# Reading an antibody interface with a carrier domain-containing protein

The starting design is an antibody Fv modelled against a carrier domain-containing protein from Persicobacteraceae, sitting mainly along the target's C-terminal stretch.

Target sequence: MSPYYEKIKSILVGLKVAEDTIRPEADLINDLGLSSVDVVDLIFSIEAAYDLKIPEEEIHNLLTIKDLEAYIKNNVSLYHREH

Starting design: VH: QVQLPESGPRLVKPSETLSLTCSVSGESISSDDYLWTWIRQHPGKGLEWIGNIIDDERPNYSPSLKTRLTISIDTSKNQFYLRLNSATAADTAVYYCARLGGDYDSSTGPTAPEVVWGQGTTVTVSS VL: DIVMTQSPLSLPVTPGEPASISCRSSQSLVLSNGNSPLDWYLQKPGQSPQLLIYLASNRYSGVPDRFSGSGSGTYFTLKISRVEAEDVGVYYCMQALQGRLTFGQGTKVEIK

This is the structural model for those sequences.
């Protein structure tokens, strides 16, 4: 799994999401059970980890863990790319 | 050792699709977290970022071009592509592909990015 | 998008003299680790761009020590301590804060 996926997983575990429900296809709300507040916390944690500012209009398109991973991977600074 | 030759038609008629290929040699395109990037330069003008793609399916596009622009990758051919629909004379430029980015290691501090540019290919859009 | 503004746009120099180019960004270019993701490129006549300075102040491999970069936040400077004939070309700053990259307009350095 990518370092971006592993980071998202770590943040989700910190939000008390059951680790065995965490998979790329998982919907943040319907499968992982995140509240609106949890989603905001997840977004803030990602922004802090990667020096990102995710526009509000983009958040509507980030429904799954895979969507988050793809967004991070495409938008992080050249200087946050690992491996 | 890593080289990024650009290829495609040098002359494109107005309204047709401008299509370019960047062939990656000396490294697998899927091996690292690089930005596979298209940049162009109009005659006598500066560098303009067009867009980039990583080895996933979600490219970034320049806002001014995004309605006409497709960037794609074929890891099995070790190539990535630029398609710009509905070409006009304003699309006449030298087109570069580039590999930008590379490793970051938080334990060692700032790490030099790994940067490779192609040689550029001139595309003219004219009747 | 982050707008990068260079000054001057044209810089005629005499060989052996210093040169200085500035670059301003419309947004602060600071990562949480304190680094500024601002890179400098040189495009020599008839060539592809080549990286000179990364993260505002670090020389890329093979770049002579007469080139230096400084600055943080929104204002950055590239200096050449003694211009040589091989340094002619167009210099670009580029922000690398976001995956969507932007360049300054370029500064043309030429021998007068």
């Amino acid at each position: 799994m990518s370092p971006y996926y592993e980071k998202i997983k770590s943040i989700l575990v910190g939000l008390k999401v059951a680790e065995d429900t965490i998979r790329p296809e998982a919907d943040l709300i319907n499968d992982l059970g995140l509240s609106s507040v949890d989603v905001v916390d997840l977004i803030f944690s990602i922004e802090a980890a990667y020096d990102l500012k995710i526009p509000e209009e983009e958040i509507h398109n980030l429904l799954t863990i895979k969507d988050l991973e793809a967004y991070i991977k495409n938008n992080v600074s050249l200087y946050h790319r690992e491996h | 050792q890593v080289q990024l030759p650009e290829s495609g038609p040098r002359l494109v008629k107005p309204s047709e699709t401008l299509s370019l290929t960047c062939s990656v040699s000396g490294e697998s395109i899927s091996s690292d977290d690089y930005l596979w990037t298209w940049i162009r330069q109009h005659p006598g003008k500066g560098l303009e970022w067009i867009g980039n793609i990583i080895d996933d399916e979600r490219p970034n596009y320049s806002p001014s071009l995004k309605t006409r622009l497709t960037i794609s990758i074929d890891t099995s051919k070790n190539q990535f592509y630029l398609r710009l629909n509905s070409a006009t004379a304003a699309d006449t430029a030298v087109y570069y592909c580039a590999r930008l980015g590379g490793d970051y290691d938080s334990s060692t501090g700032p790490t030099a990015p790994e940067v490779v540019w192609g040689q550029g290919t001139t595309v003219t859009v004219s009747s | 998008d982050i707008v990068m503004t260079q000054s001057p746009l044209s810089l005629p120099v005499t060989p052996g003299e210093p040169a200085s180019i500035s670059c301003r960004s419309s947004q602060s270019l600071v990562l949480s680790n304190g680094n500024s993701p601002l890179d400098w490129y040189l495009q020599k006549p008839g060539q592809s761009p080549q990286l000179l300075i990364y993260l505002a102040s670090n020389r890329y491999s093979g770049v002579p020590d007469r080139f230096s970069g400084s600055g943080s936040g929104t204002y950055f400077t590239l200096k050449i301590s003694r211009v040589e004939a091989e340094d002619v070309g167009v210099y670009y700053c580029m922000q690398a804060l976001q995956g969507r990259l932007t360049f300054g307009q370029g500064t043309k350095v030429e021998i007068k």

H: and L: mark the binder's heavy and light chains, and unprefixed residues are the target's. Numbering is sequential along each chain. Every structure and outcome here reflects a model's prediction, not a lab measurement.

Target Tyr79 is surrounded by L:Pro37, L:Tyr54, L:Leu55, L:Ala96 and H:Pro113, and hydrogen-bonds to L:Asp39. H:Asp33 and H:Asp55 form salt bridges with Arg81 and Lys73 respectively, while CDR-L1 meets Asp51. Each mutant is built on the best design so far, called the reference, which is initially the starting design.

## 1. H:Thr111 and L:Pro37

Relative to the reference, isoleucine in place of H:Thr111 with arginine in place of L:Pro37 makes a far poorer predicted binder. The proline rests against Tyr79, which the threonine only grazes. A long, charged arginine may crowd that ring, but the mutant has no reliable pose to check, and neither replacement is isolated.

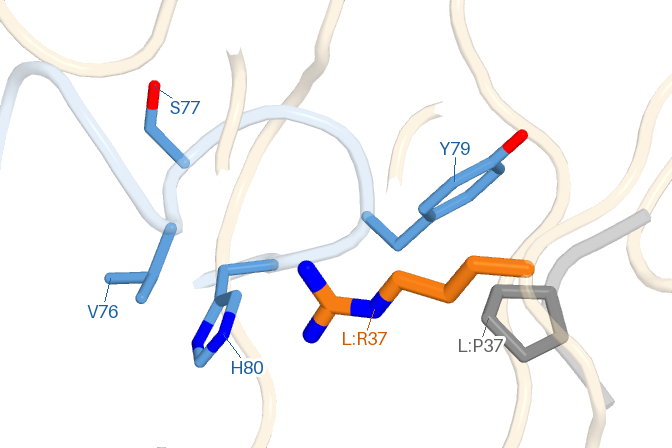
Arginine (orange) in place of L:Pro37 (gray), with target Val76, Ser77, Tyr79 and His80 (blue). Throughout, dashed lines are the polar contacts of just the one model drawn; the discussion ignores those that don't recur across predictions.

## 2. L:Ser32

With glutamate in place of L:Ser32, the complex is expected to form less readily. This CDR-L1 serine hydrogen-bonds to Asp51 through both backbone and side chain. Glutamate keeps only the backbone bond, and its charge probably repels the aspartate.

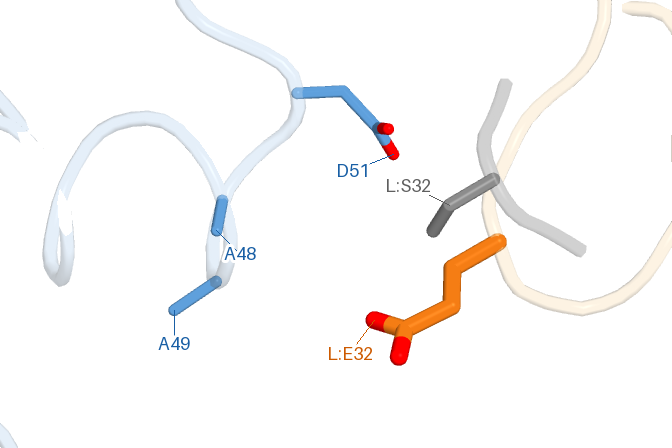
Glutamate in place of L:Ser32, with target Ala48, Ala49 and Asp51.

## 3. H:Asp33 and H:Gly102

Proline in place of H:Asp33 and arginine in place of H:Gly102: little change in predicted binding. Proline gives up the Tyr4 hydrogen bond and Arg81 salt bridge, but bonds to Arg81 through its backbone and leans on His83. The arginine, like the glycine, only skims the target. New packing elsewhere, including H:Tyr104 against Arg81, may offset the losses. The reference stays.

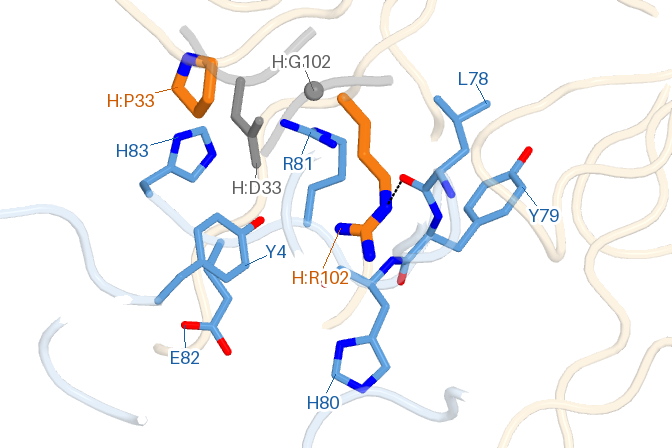
Proline in place of H:Asp33 and arginine in place of H:Gly102, with target Tyr4, Leu78, Arg81 and His83.

## 4. H:Asp56 and H:Asn60

The model estimates that serine in place of H:Asp56 with isoleucine in place of H:Asn60 hardly changes binding. In CDR-H2, serine loses faint contacts with Ala70 and Lys73, while isoleucine trades a hydrogen bond to the Asn74 backbone for packing against that residue. The exchange looks roughly even, and neither is kept.

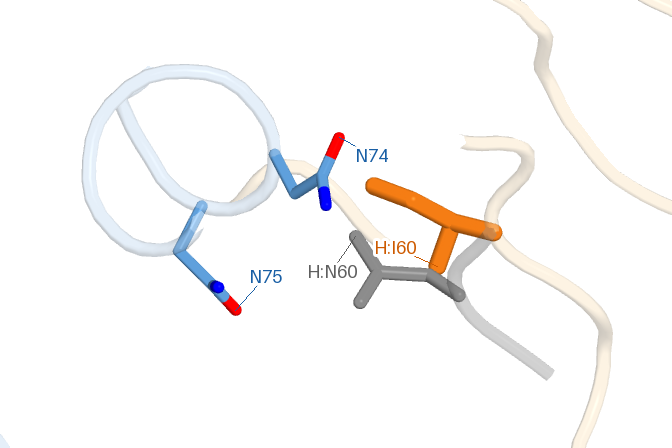
Isoleucine in place of H:Asn60, with target Asn74 and Asn75.

## 5. L:Leu55

Isoleucine in place of L:Leu55 makes predicted binding essentially no different. Both pack against Tyr79 from CDR-L2, so a similarly sized aliphatic seems tolerated. Contacts gained elsewhere, including a salt bridge from H:Arg58 to Asp67, bring no clear benefit, and leucine stays.

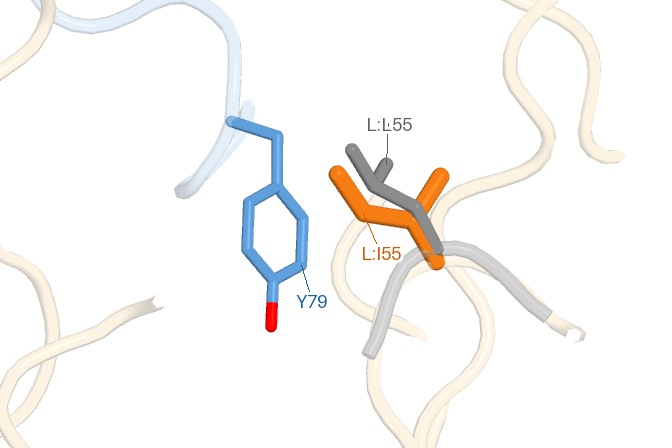
Isoleucine in place of L:Leu55, with target Tyr79.

## 6. H:Asp33 and L:Leu97

Compared with the reference, isoleucine in place of H:Asp33 with threonine in place of L:Leu97 gives a roughly equivalent predicted binder. The CDR-H1 aspartate's links to Tyr4 and Arg81 give way to packing against His83, perhaps helped by H:Ile54 now meeting Arg81. The CDR-L3 position remains peripheral. Neither replacement carries forward.

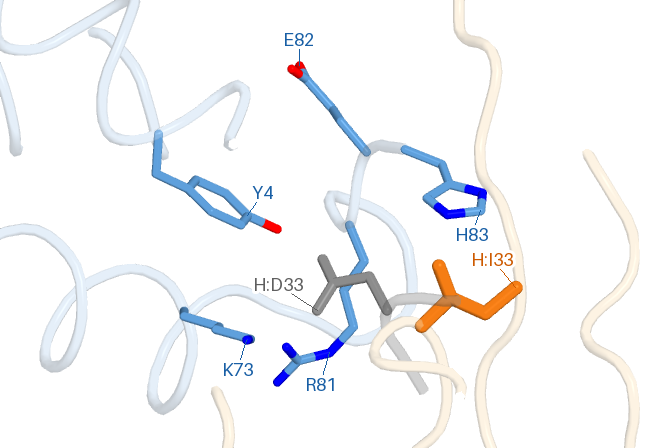
Isoleucine in place of H:Asp33, with target Tyr4, Arg81 and His83.

## 7. H:Asp32 and L:Leu55

With threonine in place of H:Asp32 and tyrosine in place of L:Leu55, the complex is predicted to form far less readily. The aspartate only brushes His83, whereas the leucine flanks Tyr79. Since isoleucine fits there, tyrosine may be too bulky, but with two replacements and no dependable pose, that remains a guess.

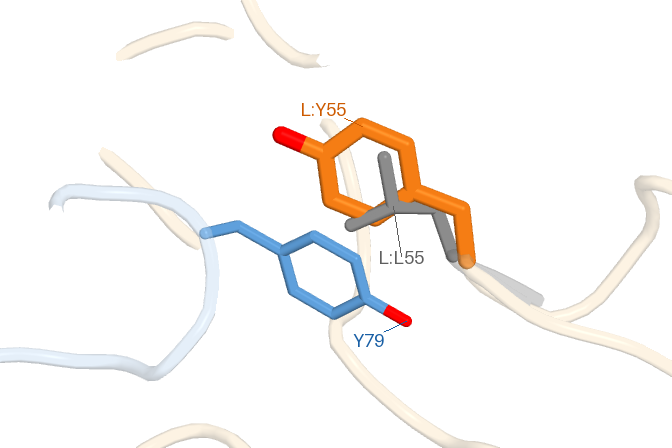
Tyrosine in place of L:Leu55, with target Tyr79.

## 8. H:Asp103 and L:Tyr54

Leucine in place of H:Asp103 and histidine in place of L:Tyr54: about the same computed binding. Leucine preserves the CDR-H3 packing against His83, while the smaller framework histidine nearly loses touch with Tyr79. That side of the pocket appears to have some slack. The reference is unchanged.

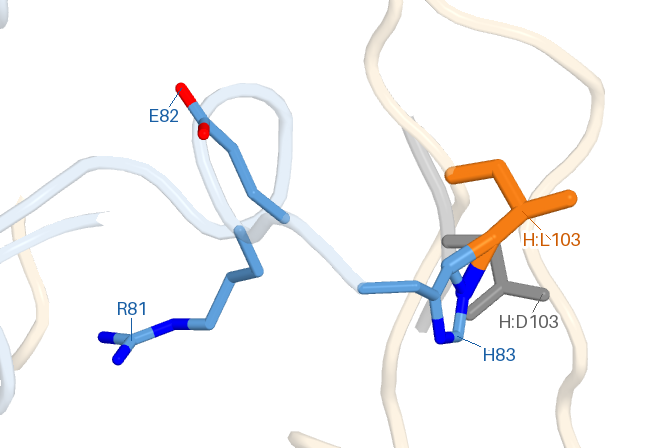
Leucine in place of H:Asp103, with target Arg81, Glu82 and His83.

## 9. L:Leu31

The model estimates that phenylalanine in place of L:Leu31 boosts binding. Leucine packs only against Asp51, but the ring also reaches Ser77, Tyr79 and His80, plausibly filling spare room between two target segments. Elsewhere, H:Tyr34 gains a hydrogen bond to His83. This mutant becomes the reference.

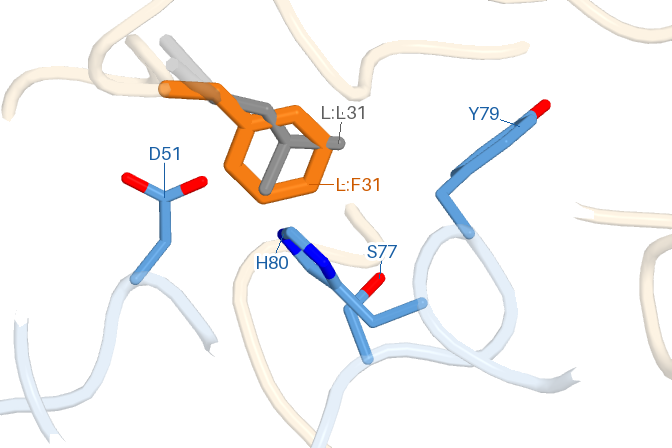
Phenylalanine in place of L:Leu31, with target Asp51, Ser77, Tyr79 and His80.

## 10. H:Tyr34 and L:Gly99

Isoleucine in place of H:Tyr34 with asparagine in place of L:Gly99 makes predicted binding stronger. Isoleucine loses the tyrosine's hydrogen bond and packing with His83. In CDR-L3, asparagine keeps glycine's backbone bond with Asn75, packs against that residue and hydrogen-bonds to the Asn74 backbone. Those additions suggest an explanation, though this pair alone cannot assign credit. Both replacements enter the reference.

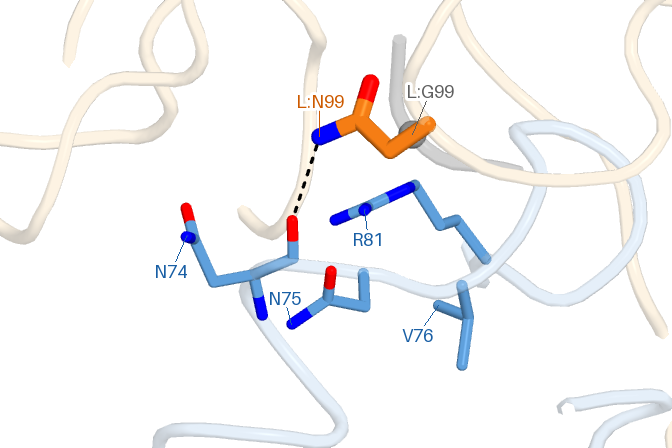
Asparagine in place of L:Gly99, with target Asn74, Asn75 and Val76.

## 11. L:Asn99

Relative to the reference, glycine in place of L:Asn99 makes a poorer predicted binder. Only the backbone bond with Asn75 survives at this position, and H:Tyr104 loses packing against Arg81 and Glu82. This reversal isolates the asparagine, whose amide probably helps by gripping the end of the target helix. Asparagine stays.

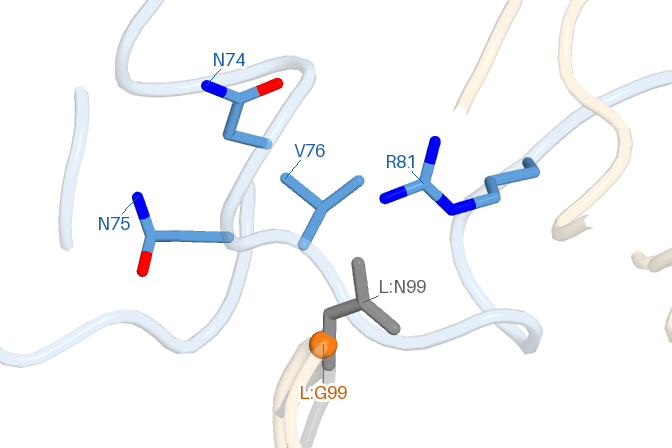
Glycine in place of L:Asn99, with target Asn74, Asn75 and Val76.

## 12. L:Asn99 and L:Arg100

With glycine in place of L:Asn99 and proline in place of L:Arg100, the complex is expected to form much less readily. The asparagine's side-chain contacts vanish, and H:Asp33 lets go of Tyr4. The arginine has no stable contact to lose and proline just grazes Asn75, so any added harm may come from reshaping the loop.

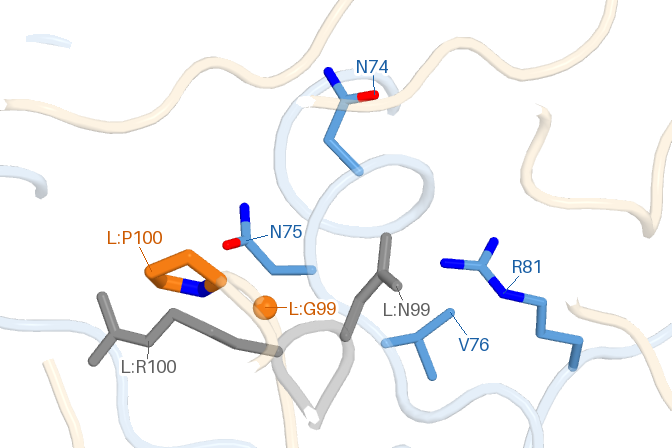
Glycine in place of L:Asn99 and proline in place of L:Arg100, with target Asn74 and Asn75.

## 13. H:Tyr104 and L:Pro37

Isoleucine in place of H:Tyr104 and leucine in place of L:Pro37: a far worse predicted binder. In the reference, the CDR-H3 tyrosine lies across His80, Arg81 and Glu82 and shares a backbone bond with Arg81, while the proline borders Tyr79. Losing the broad ring or crowding Tyr79 could each matter, but no trustworthy pose emerges to distinguish them.

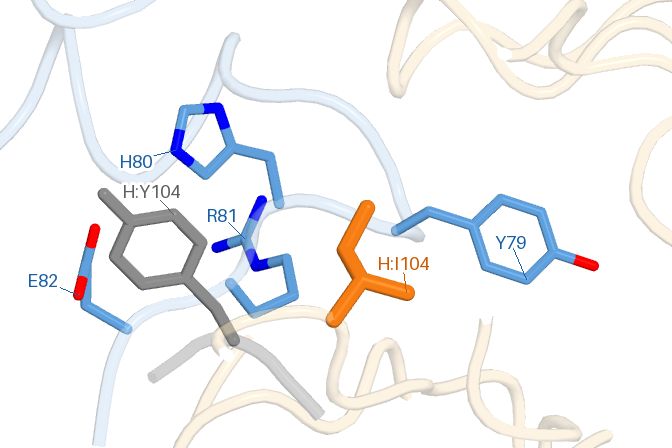
Isoleucine in place of H:Tyr104, with target Tyr79, His80, Arg81 and Glu82.

## 14. L:Ser32 and L:Asn33

By the model's estimate, histidine in place of L:Ser32 with aspartate in place of L:Asn33 boosts binding. Histidine retains both hydrogen bonds to Asp51, unlike the earlier glutamate, and also packs against Ala48 and bonds to its backbone. Neither residue at L:33 makes steady contact, so histidine is the likelier contributor, though it is not tested alone. Both join the reference.

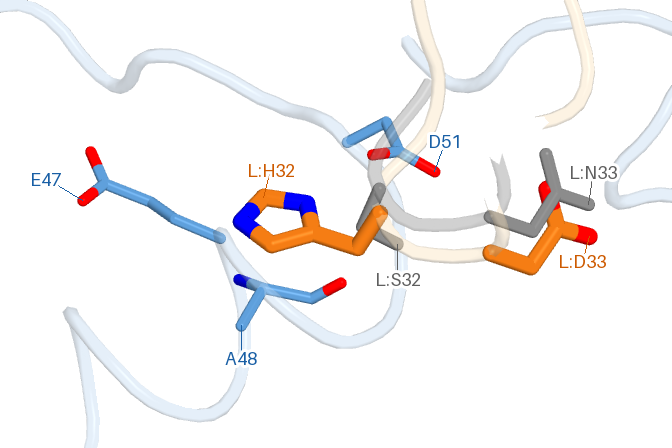
Histidine in place of L:Ser32 and aspartate in place of L:Asn33, with target Glu47, Ala48 and Asp51.

## 15. H:Gly102

Serine in place of H:Gly102 makes predicted binding weaker. Where glycine only skims the target, serine hydrogen-bonds to the Leu78 and Arg81 backbones. However, H:Asp103 loses its backbone bond with Arg81, H:Tyr104 its packing against Tyr79, and H:Asn60 its bond to Asn74. The new bonds seem to cost the surrounding residues their fit.

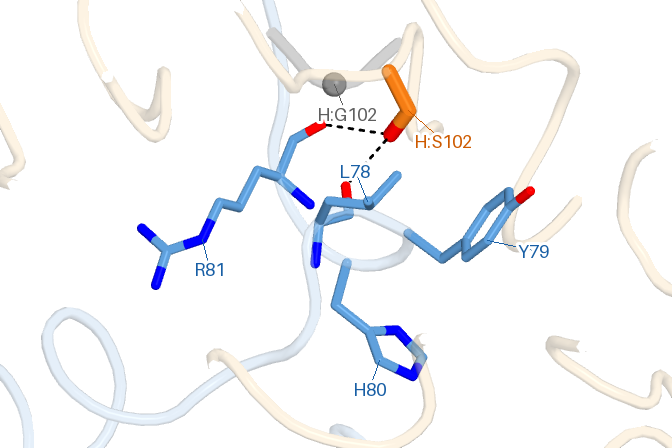
Serine in place of H:Gly102, with target Leu78, Tyr79, His80 and Arg81.

## 16. H:Gly102 and L:Asn99

Against the reference, serine in place of H:Gly102 with glycine in place of L:Asn99 gives a far poorer predicted binder. Serine now simply rests against Leu78, H:Asp103 again loses its Arg81 bond, and the asparagine's side-chain grip disappears. The salt bridge from H:Asp32 to Lys73 also breaks. Each replacement is unfavorable alone, and their costs appear to accumulate.

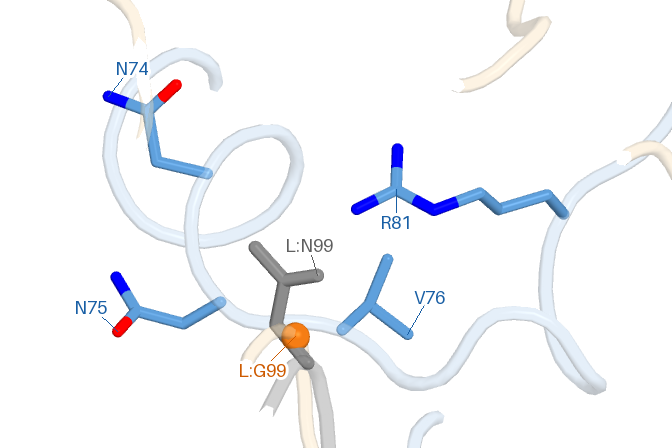
Glycine in place of L:Asn99, with target Asn74, Asn75 and Arg81.

## 17. H:Glu114 and L:Asn99

With aspartate in place of H:Glu114 and glycine in place of L:Asn99, the complex is predicted to form far less readily. The shorter acid loses a faint His83 contact, glycine keeps only the Asn75 backbone bond, and H:Asp33 shifts from Tyr4 to His83. Losing asparagine probably contributes, but the contacts do not fully explain the size of the drop.

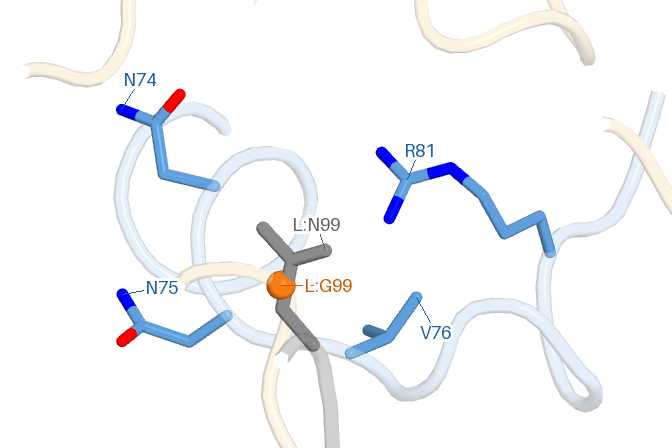
Glycine in place of L:Asn99, with target Asn74, Asn75, Val76 and Arg81.

## What this target wants

The best design is mutant 14, predicted to bind far better than the start, with a confidently modelled interface. It carries H:Ile34, L:Phe31, L:His32, L:Asp33 and L:Asn99.

Final design: VH: QVQLPESGPRLVKPSETLSLTCSVSGESISSDDILWTWIRQHPGKGLEWIGNIIDDERPNYSPSLKTRLTISIDTSKNQFYLRLNSATAADTAVYYCARLGGDYDSSTGPTAPEVVWGQGTTVTVSS VL: DIVMTQSPLSLPVTPGEPASISCRSSQSLVFHDGNSPLDWYLQKPGQSPQLLIYLASNRYSGVPDRFSGSGSGTYFTLKISRVEAEDVGVYYCMQALQNRLTFGQGTKVEIK

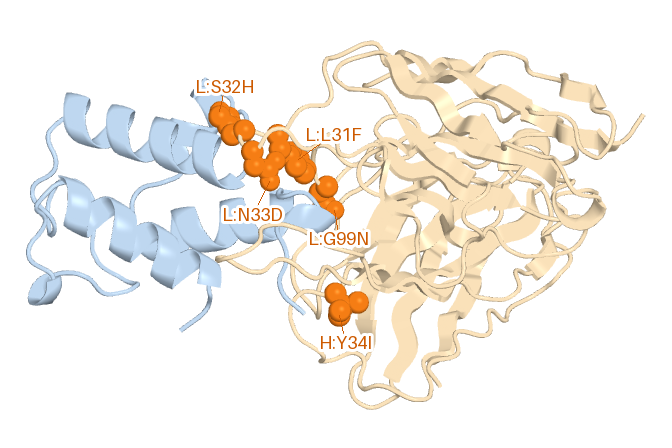
The final complex, with the target pale blue, the binder pale orange and side chains that differ from the start as orange spheres.

The predictions favor a snug pocket around target Tyr79, with compact L:Pro37, hydrogen-bonding L:Asp39 and a medium aliphatic at L:55. Around it they favor an aromatic at L:31, a hydrogen-bond donor such as histidine at L:32 facing Asp51, and asparagine at L:99 against Asn74 and Asn75. On the heavy chain, the favored design keeps glycine at H:102, an aromatic at H:104 along the target's tail, and acids facing Lys73 and Arg81, although H:Asp33 appears replaceable in the starting design.

They argue against an acid at L:32, glycine at L:99 and serine at H:102. Bulkier side chains at L:37 or L:55 and proline at L:100 also look risky, though that evidence comes only from paired replacements.